# Reshaping an antibody against a DUF4160 protein

A lone phenylalanine supplied the only aromatic ring in this binding site, sitting on a strand beside a helical face rich in charged side chains. The target was a DUF4160 domain-containing protein from Betaproteobacteria, and the binder was an antibody Fv.

Target sequence: MGTLFRFGVWRIMIYTLDHPPAHVHVVGPNGRAKIALNCQNGRPLPIAAFGMDAVLLTKLVDAVAERQDSLCEAWRQLHGST

Starting antibody: VH: QVQLQQSGADLVRPGASVKLSCTASGFTYTSGAIHWVKQRPEQGLEWIGRIQLKTGETKYAPKFQDKATLTADTSSNTAYLQLSSLTSEDTAVYYCGRGNEFRSWGQGTTLTVSS VL: DIVMTQSQKLMSTSVGDRVSITCKASQIIDGILAWYQQKPGQSPKPLIYLVSIRVTGVPDRFTGSGSGTDFTLTINNVQSDDLADYFCLQDYGDRNTFGAGTKLELK

A model of the two together, with the target as the first chain:
Amino acid sequence: MGTLFRFGVWRIMIYTLDHPPAHVHVVGPNGRAKIALNCQNGRPLPIAAFGMDAVLLTKLVDAVAERQDSLCEAWRQLHGST
Amino acid sequence: QVQLQQSGADLVRPGASVKLSCTASGFTYTSGAIHWVKQRPEQGLEWIGRIQLKTGETKYAPKFQDKATLTADTSSNTAYLQLSSLTSEDTAVYYCGRGNEFRSWGQGTTLTVSS
Amino acid sequence: DIVMTQSQKLMSTSVGDRVSITCKASQIIDGILAWYQQKPGQSPKPLIYLVSIRVTGVPDRFTGSGSGTDFTLTINNVQSDDLADYFCLQDYGDRNTFGAGTKLELK
């Protein structure tokens, strides 16, 4: 699936070779994060992060949250279940 | 999924004001903004503005800053669009939409401004 | 503000055809682009988010593509039910803007 959208220099991605539970990869030049999608309800949760402080991670989680429904649809279309 | 129910059609005279409503239903803890859109007959969509239901914070398109007032009642999950100093140019269907991606749209409210 | 241009106002087609509806942004919008279908007397229906992600229930003959400023909605094997107006939307900027729309009609 590749990059779904960007937040500044950060790419929000769903990998074609990946496993449930549903999540996105956030990839930038100096860091990465993995954020779980809460496709039933609620806020996405960071699973792992490096190369970023807590303020930046919160902004990335908020950007994912704003589009979580579309990201969950993309995940389901690629992997079947979340 | 959030559903949006809009108030019924209205016929008003020039110079008057009108207040249109949009009520969100459906269970969600992550409600976004309610957006308002104008569509004149056989024309495109014009974004009017948005309001955050939880805080009442608003953003308007410049064209509508002096025409439209957005308010909300969080206890009823209802957003309101007030249009003032009505002219024939305000005759249109008005839609509400949920969130920046407009994942849900209301059914539309037809406003007719006629002498 | 970000201007969304749909240069094709009206397109005539036949059932079974492949059509492409274009939308151009006045600046890069980082993939934050949606497509809607609207039939007379109805509210818009979402088709595609994030350039290429179909809404659940939308037939796979609808595809979205593009990057940067140039975006395309492609309808393969057009059906009579697909005759409608089609709009793009960007929500990247502070204020949302719509394309002017493209009407798809039968020859």
């Amino acid at each position: 699936m590749g990059t779904l959208f960007r937040f500044g220099v950060w790419r929000i991605m769903i990998y074609t070779l990946d496993h449930p539970p549903a999540h996105v990869h956030v990839v930038g030049p100096n860091g990465r994060a993995k954020i779980a999608l809460n496709c039933q309800n609620g806020r996405p949760l960071p699973i792992a992060a490096f190369g970023m402080d807590a303020v930046l991670l919160t902004k990335l989680v908020d950007a994912v949250a704003e589009r979580q429904d579309s990201l969950c649809e993309a995940w389901r279309q690629l992997h079947g279940s979340t | 999924q959030v559903q949006l129910q809009q108030s019924g059609a209205d016929l008003v005279r020039p110079g008057a004001s009108v207040k249109l409503s949009c009520t969100a239903s459906g269970f969600t803890y992550t409600s976004g903004a309610i957006h308002w859109v104008k569509q004149r007959p056989e024309q495109g969509l014009e974004w009017i503005g948005r309001i955050q239901l939880k805080t009442g914070e608003t953003k308007y398109a410049p064209k509508f800053q002096d025409k439209a007032t957005l308010t909300a009642d969080t206890s009823s999950n209802t957003a309101y669009l007030q249009l003032s100093s009505l002219t024939s140019e305000d005759t249109a269907v008005y839609y509400c939409g949920r969130g920046n991606e407009f994942r849900s749209w209301g059914q539309g409210t037809t406003l007719t401004v006629s002498s | 503000d970000i201007v969304m241009t749909q240069s094709q106002k009206l397109m005539s087609t036949s059932v079974g055809d492949r059509v492409s509806i274009t939308c151009k942004a006045s600046q890069i919008i980082d993939g934050i682009l949606a497509w809607y279908q609207q039939k007379p007397g109805q509210s818009p229906k979402p088709l595609i988010y994030l350039v290429s992600i179909r809404v659940t229930g939308v037939p796979d003959r609808f595809t979205g593509s593009g990057s940067g400023t140039d975006f395309t909605l492609t309808i393969n094997n057009v059906q009579s039910d697909d005759l409608a107006d089609y709009f793009c939307l960007q929500d990247y900027g502070d204020r949302n803007t719509f394309g002017a729309g493209t009407k798809l009609e039968l020859k």

Every structure and binding effect described here came from computational prediction, with nothing measured. Numbering runs sequentially along each chain rather than following an antibody scheme. Each mutant was compared with the parent, meaning the best design up to that point.

## Heavy-chain R103K and light-chain I32F

Heavy-chain R103, in CDR-H3, formed salt bridges with target D69 and E73 and hydrogen-bonded to S70. Light-chain I32, in CDR-L1, packed against target F5 and R67. Replacing them with lysine and phenylalanine was predicted to impair binding severely. No reliable complex emerged, so either change could have been responsible.

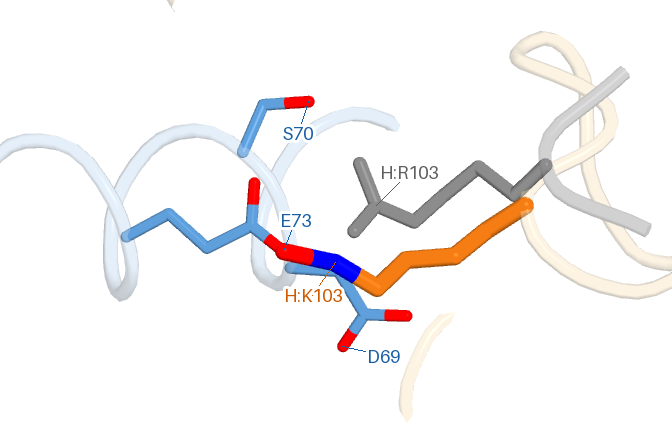
Heavy-chain R103K, with the old side chain in gray, the new one in orange, and target D69, S70 and E73 in blue. These views use one predicted model apiece and draw its polar contacts as dashes; the text follows the consensus of the predictions, so the two can differ.

## Heavy-chain R103N and light-chain I32N

Both positions next received asparagine, in place of the charge facing target D69 and the hydrocarbon against F5. Predicted binding was essentially unchanged. Heavy-chain N103 only grazed D69, while light-chain N32 kept touching F5 and hydrogen-bonded to the backbone of target R6. New contacts elsewhere, including a salt bridge from light-chain D30 to R6, may have offset the losses.

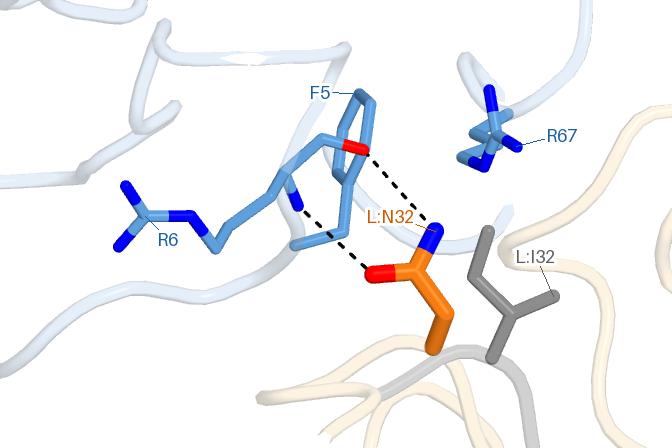
Light-chain I32N near target F5, R6 and R67.

## Heavy-chain A33S

Heavy-chain A33, in CDR-H1, had no consistent target contact. Giving it a hydroxyl was expected neither to help nor to hurt. The serine merely brushed target E66, apparently too lightly to matter.

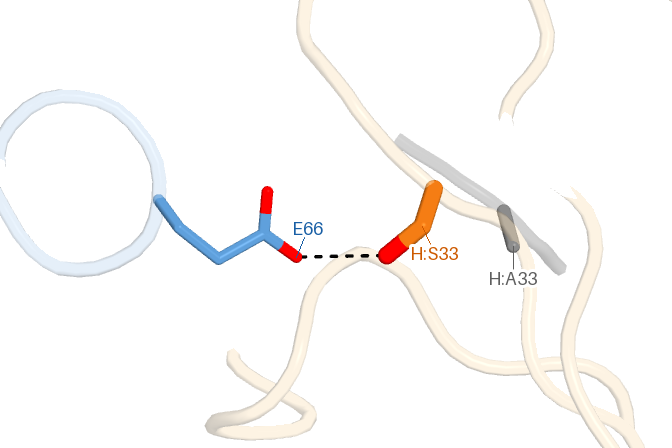
Heavy-chain A33S near target E66.

## Light-chain I32H and L50V

Light-chain I32 shared target F5 with light-chain L50, a CDR-L2 residue that also touched S70. Histidine and valine in their places were expected to hurt badly. The antibody had no dependable pose, perhaps because both side chains against F5 had changed shape at once.

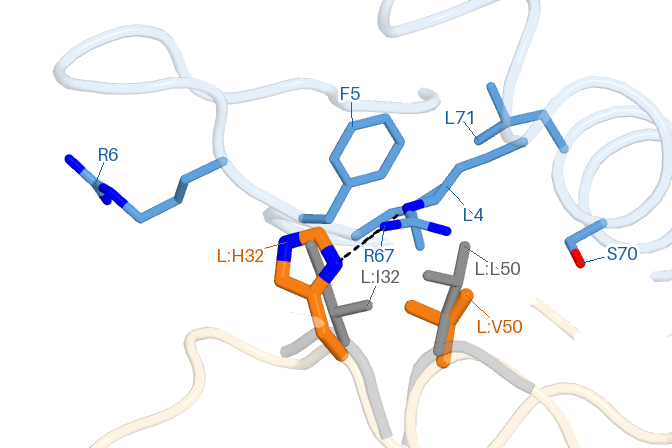
Light-chain L50V and I32H among target L4, F5, R67 and S70.

## Heavy-chain R103Y and light-chain I53K

Tyrosine replaced the arginine facing target D69 and E73, while lysine replaced light-chain I53, which rested on E73 and A74 from CDR-L2. A steep loss of binding was predicted. Although lysine might seem suited to a nearby glutamate, no convincing complex formed to show what either change did.

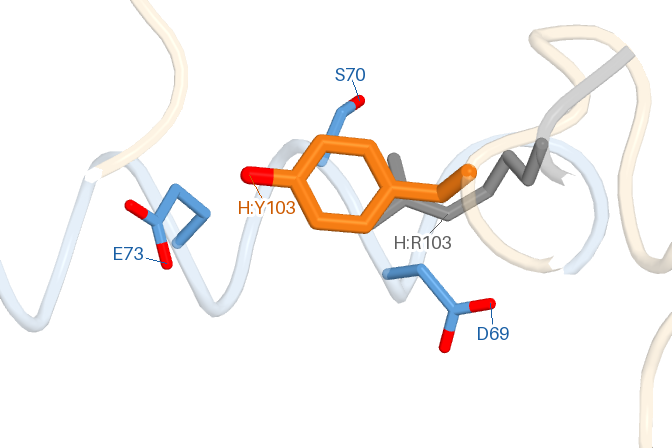
Heavy-chain R103Y near target D69, S70 and E73.

## Light-chain L50R

This mutant changed only the leucine lying against target F5 and S70. Arginine there was predicted to impair binding greatly, and the pose became uncertain. A long, charged side chain probably fitted poorly against the phenyl ring, close to the positive charge of target R67.

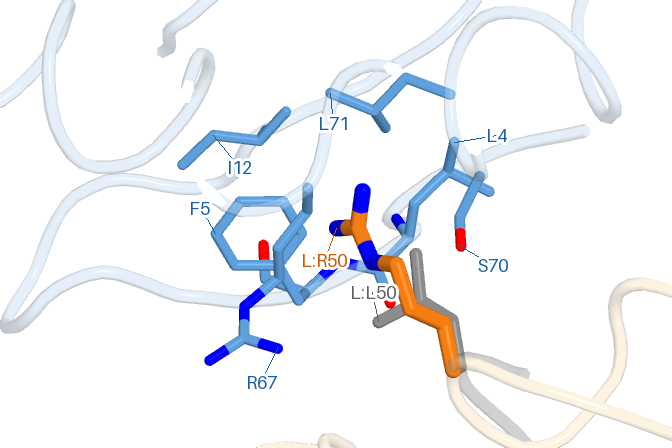
Light-chain L50R laid onto the parent's pose, with target F5, R67, S70 and L71 among the residues drawn.

## Heavy-chain R103Y and light-chain D30E

The same tyrosine was paired with a lengthening of light-chain D30, which lay against target R6 from CDR-L1. The combination was expected to hurt substantially, and it gave no trustworthy structure. Both mutants carrying heavy-chain Y103 had now lost their pose, casting suspicion on the ring without isolating it.

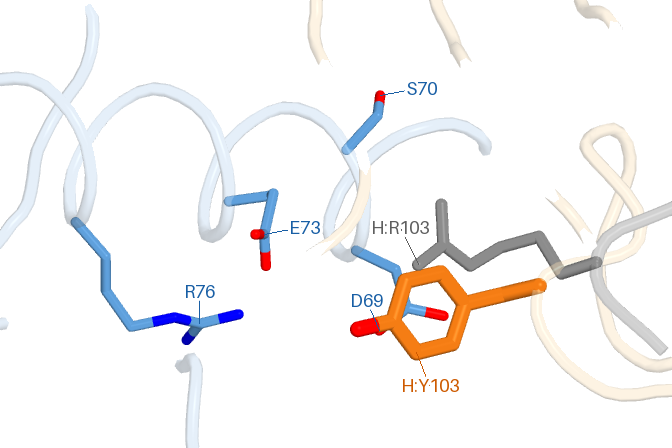
Heavy-chain R103Y near target D69, S70, E73 and R76.

## Heavy-chain T30R

Heavy-chain T30, in CDR-H1, made no lasting contact with the target. Arginine left predicted binding about level, despite forming a salt bridge with target D69. Heavy-chain R98 and R103 already paired with that aspartate in the parent, so another partner may have added little.

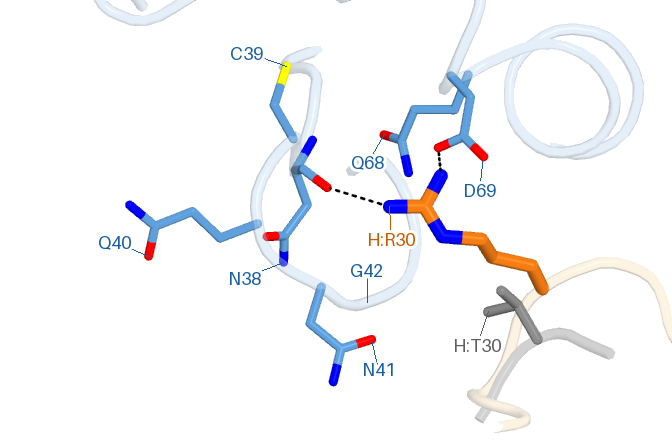
Heavy-chain T30R near target N41, G42, Q68 and D69.

## Heavy-chain R103L and light-chain Y49V

Leucine replaced the arginine bridging target D69 and E73, and valine replaced light-chain Y49, a framework residue skimming S70 and E73. Little difference in binding was predicted. The antibody shifted, with the leucine against D69 and the valine against S70. Light-chain L50 left target F5, while heavy-chain Y29 gained G42 and R43 and light-chain D30 formed a salt bridge with R6, possibly balancing the losses.

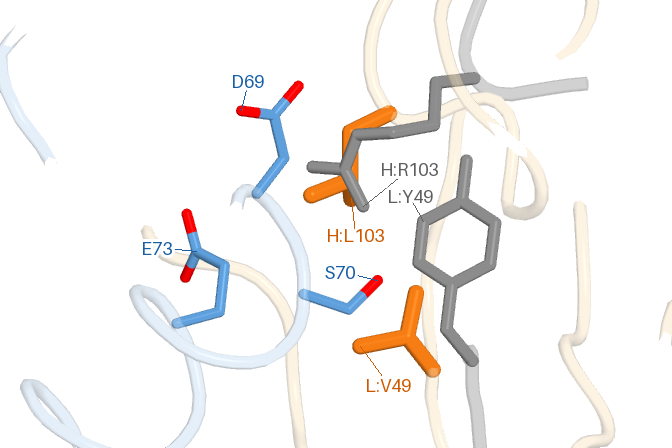
Heavy-chain R103L and light-chain Y49V near target D69, S70 and E73.

## Heavy-chain Q52R and light-chain D91N

Heavy-chain Q52, in CDR-H2, had no steady partner, whereas light-chain D91, in CDR-L3, formed a salt bridge with target R67. Changing them to arginine and asparagine was predicted to improve binding, and this mutant became the parent. Heavy-chain R52 made a salt bridge with target E66, while light-chain N91 held R67 through a backbone hydrogen bond. The added positive character plausibly suited the acidic helical face, though neither change was tested alone.

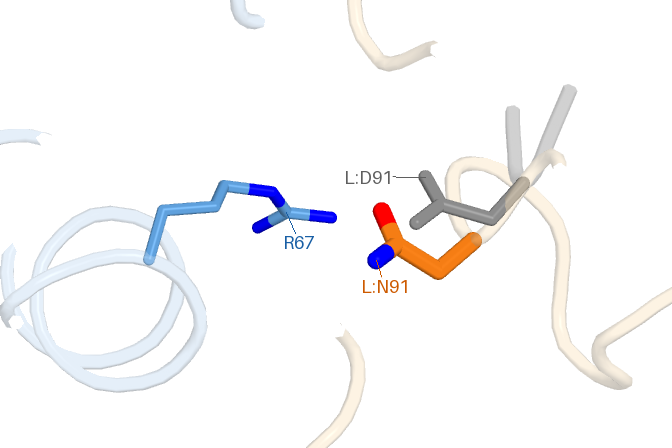
Light-chain D91N beside target R67.

## Heavy-chain F27S and light-chain N91K

Heavy-chain F27, in CDR-H1, lacked a regular target contact, and light-chain N91 was hydrogen-bonded to target R67. Serine and lysine at these positions were expected to hurt considerably. No credible pose remained. Lysine could have repelled R67, while losing the phenylalanine could have unsettled its loop.

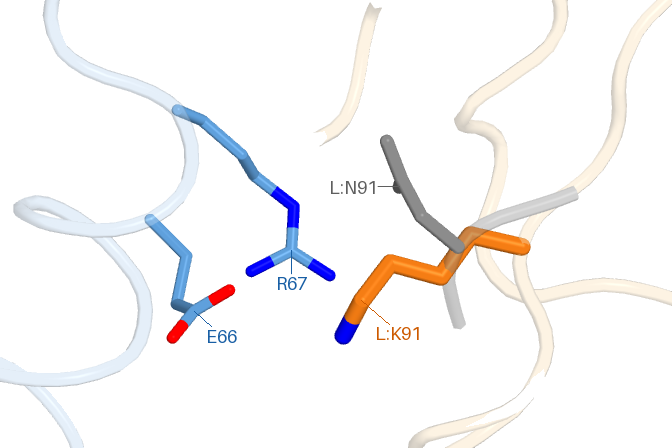
Light-chain N91K near target E66 and R67.

## Heavy-chain F27L and light-chain N91I

The same two residues, one free of the target and one bonded to R67, next became aliphatic. The predictions showed binding sharply impaired. Heavy-chain L27 found no partner, light-chain I91 scarcely reached R67, and light-chain L50 lost target F5. A small polar residue may fit best beside R67, but both mutants also removed the heavy-chain ring.

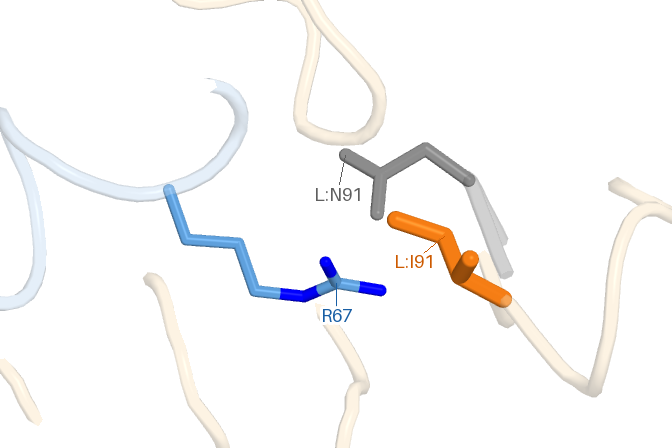
Light-chain N91I beside target R67.

## Heavy-chain E101Q and light-chain I32Y

Heavy-chain E101, in CDR-H3, lay against target R67 and hydrogen-bonded to S70, while light-chain I32 still touched F5 and R67. Neutralizing the first and making the second aromatic was expected to hurt a great deal. The complex could not be modelled reliably. Phenylalanine, histidine and tyrosine at light-chain 32 had all accompanied this result, suggesting too little room for a ring, although each came with another change.

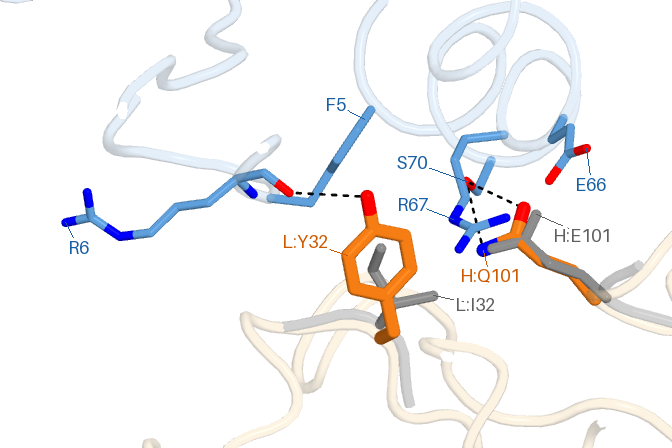
Light-chain I32Y and heavy-chain E101Q near target F5, R67 and S70.

## Heavy-chain R98Q

Heavy-chain R98, at the base of CDR-H3, formed a salt bridge with target D69. With glutamine there, predicted binding held roughly steady. The bridge disappeared, as did the bond between light-chain N91 and target R67, so the contacts did not explain this tolerance.

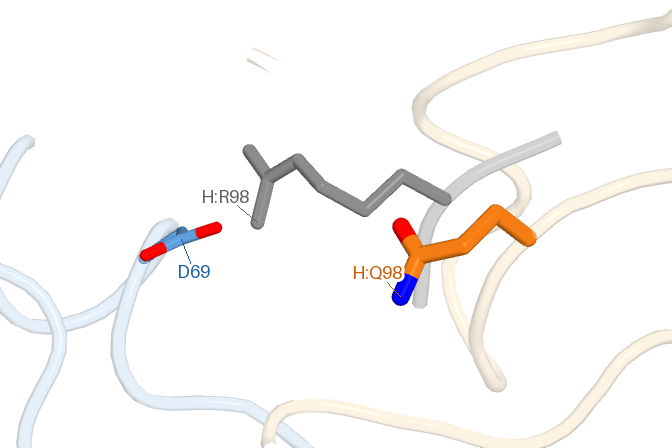
Heavy-chain R98Q near target D69.

## Heavy-chain R103V and light-chain D30E

In this parent, heavy-chain R103 simply leaned on target D69, and light-chain D30 touched R6 and shared a backbone hydrogen bond with it. Valine and glutamate in their places were predicted to impair binding. Both kept their packing, but the backbone bond vanished. That loss may have outweighed new contacts from heavy-chain E101 to the target S70 backbone and from light-chain I53 to target M1.

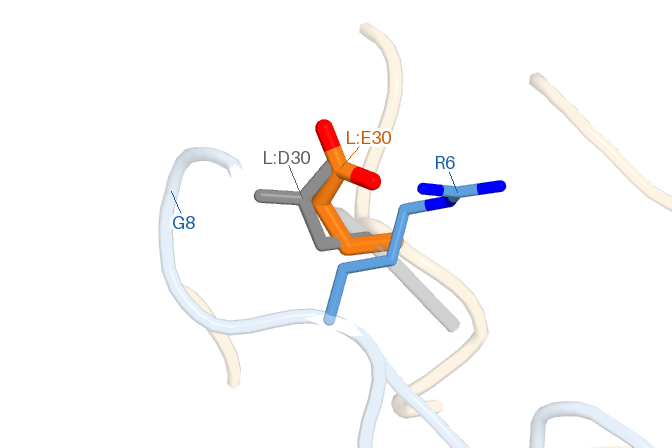
Light-chain D30E near target R6 and G8.

## Light-chain I32L

The isoleucine against target F5 and R67 became its isomer, leucine. This change was expected to help and was carried forward. The partners stayed the same, so moving the branch point outward presumably gave a better fit without adding a ring's bulk.

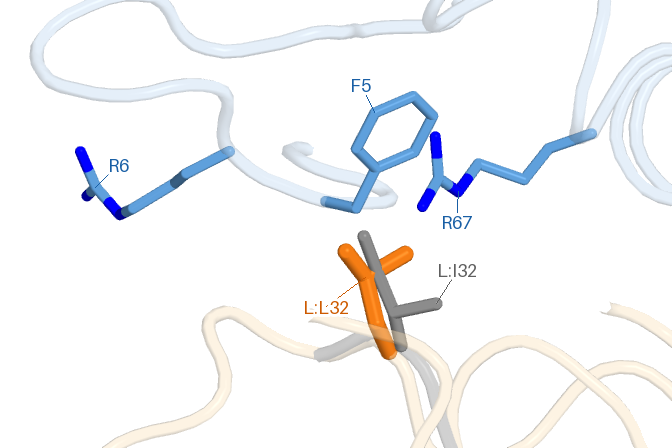
Light-chain I32L near target F5, R6 and R67.

## Heavy-chain E101D and light-chain G31K

Heavy-chain E101, which contacted target R67 and S70, was shortened to aspartate. Light-chain G31, which only skirted target L4 and F5 from CDR-L1, became lysine. Together they were predicted to improve binding greatly, and both entered the parent.

The pose shifted. Heavy-chain D101 kept its partners and added hydrogen bonds to the backbone of target D69 and S70, despite approaching D69's like charge. Light-chain K31 packed against target L4 and bonded to it backbone to backbone, while light-chain D30 gave up its backbone bond and packing with R6. Target E66 gained hydrogen bonds with heavy-chain A33 and H35, and its bond to heavy-chain N100 gave way to one between their backbones. The shorter acid may have let the helix sit closer, but the two changes' contributions could not be separated.

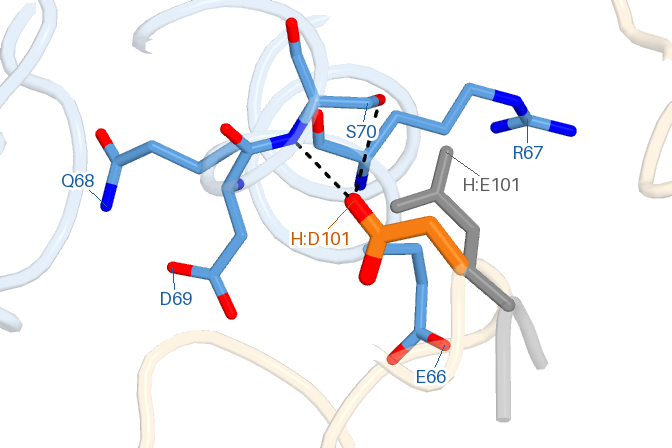
Heavy-chain E101D beside target E66 through S70.

## Heavy-chain R98G

Heavy-chain R98 now hydrogen-bonded to target N41 as well as pairing with D69. Removing its side chain was expected to hurt. Glycine touched neither, and the newly gained bonds to target E66 were lost. Since glutamine had been tolerated in an earlier parent, a flexible glycine may have loosened CDR-H3, or the shifted pose may have depended more on arginine.

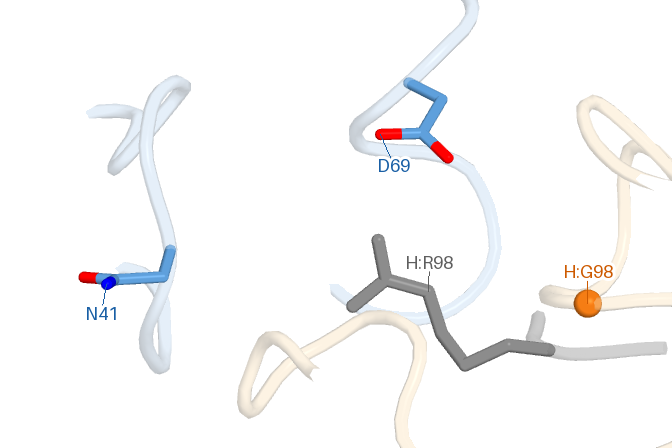
Heavy-chain R98G near target N41 and D69.

## What the predictions favored

The best design carried heavy-chain Q52R and E101D with light-chain G31K, I32L and D91N. Its interface was modelled with confidence, and its predicted binding was far better than that of the starting antibody.

Best design: VH: QVQLQQSGADLVRPGASVKLSCTASGFTYTSGAIHWVKQRPEQGLEWIGRIRLKTGETKYAPKFQDKATLTADTSSNTAYLQLSSLTSEDTAVYYCGRGNDFRSWGQGTTLTVSS VL: DIVMTQSQKLMSTSVGDRVSITCKASQIIDKLLAWYQQKPGQSPKPLIYLVSIRVTGVPDRFTGSGSGTDFTLTINNVQSDDLADYFCLQNYGDRNTFGAGTKLELK

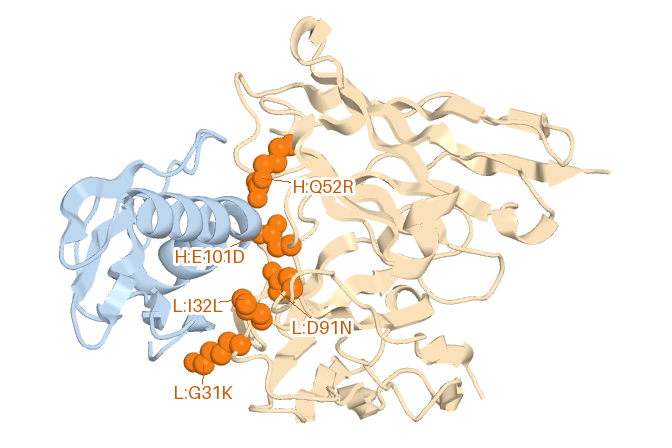
The whole complex, with the target in pale blue, the antibody in pale orange, and side chains that differ from the start as orange spheres.

On the target's helical face, the predictions favored heavy-chain R52 and surrounding hydrogen-bond partners for E66, a short acid at heavy-chain 101 beside R67 and S70, and a small polar residue at light-chain 91 for R67. Arginine at heavy-chain 98 linked D69 and N41, but an extra salt bridge to D69 brought no gain.

On the strand, they favored leucine at light-chain 32 against target F5, backbone pairing between light-chain K31 and L4, and aspartate at light-chain 30, which formed a salt bridge with R6 in the best design.

The clearest changes to avoid were arginine at light-chain 50 and glycine at heavy-chain 98. Rings at light-chain 32 or heavy-chain 103, glutamate at light-chain 30, and lysine or isoleucine at light-chain 91 paired with loss of heavy-chain F27 were also disfavored, though that evidence came only from combined changes.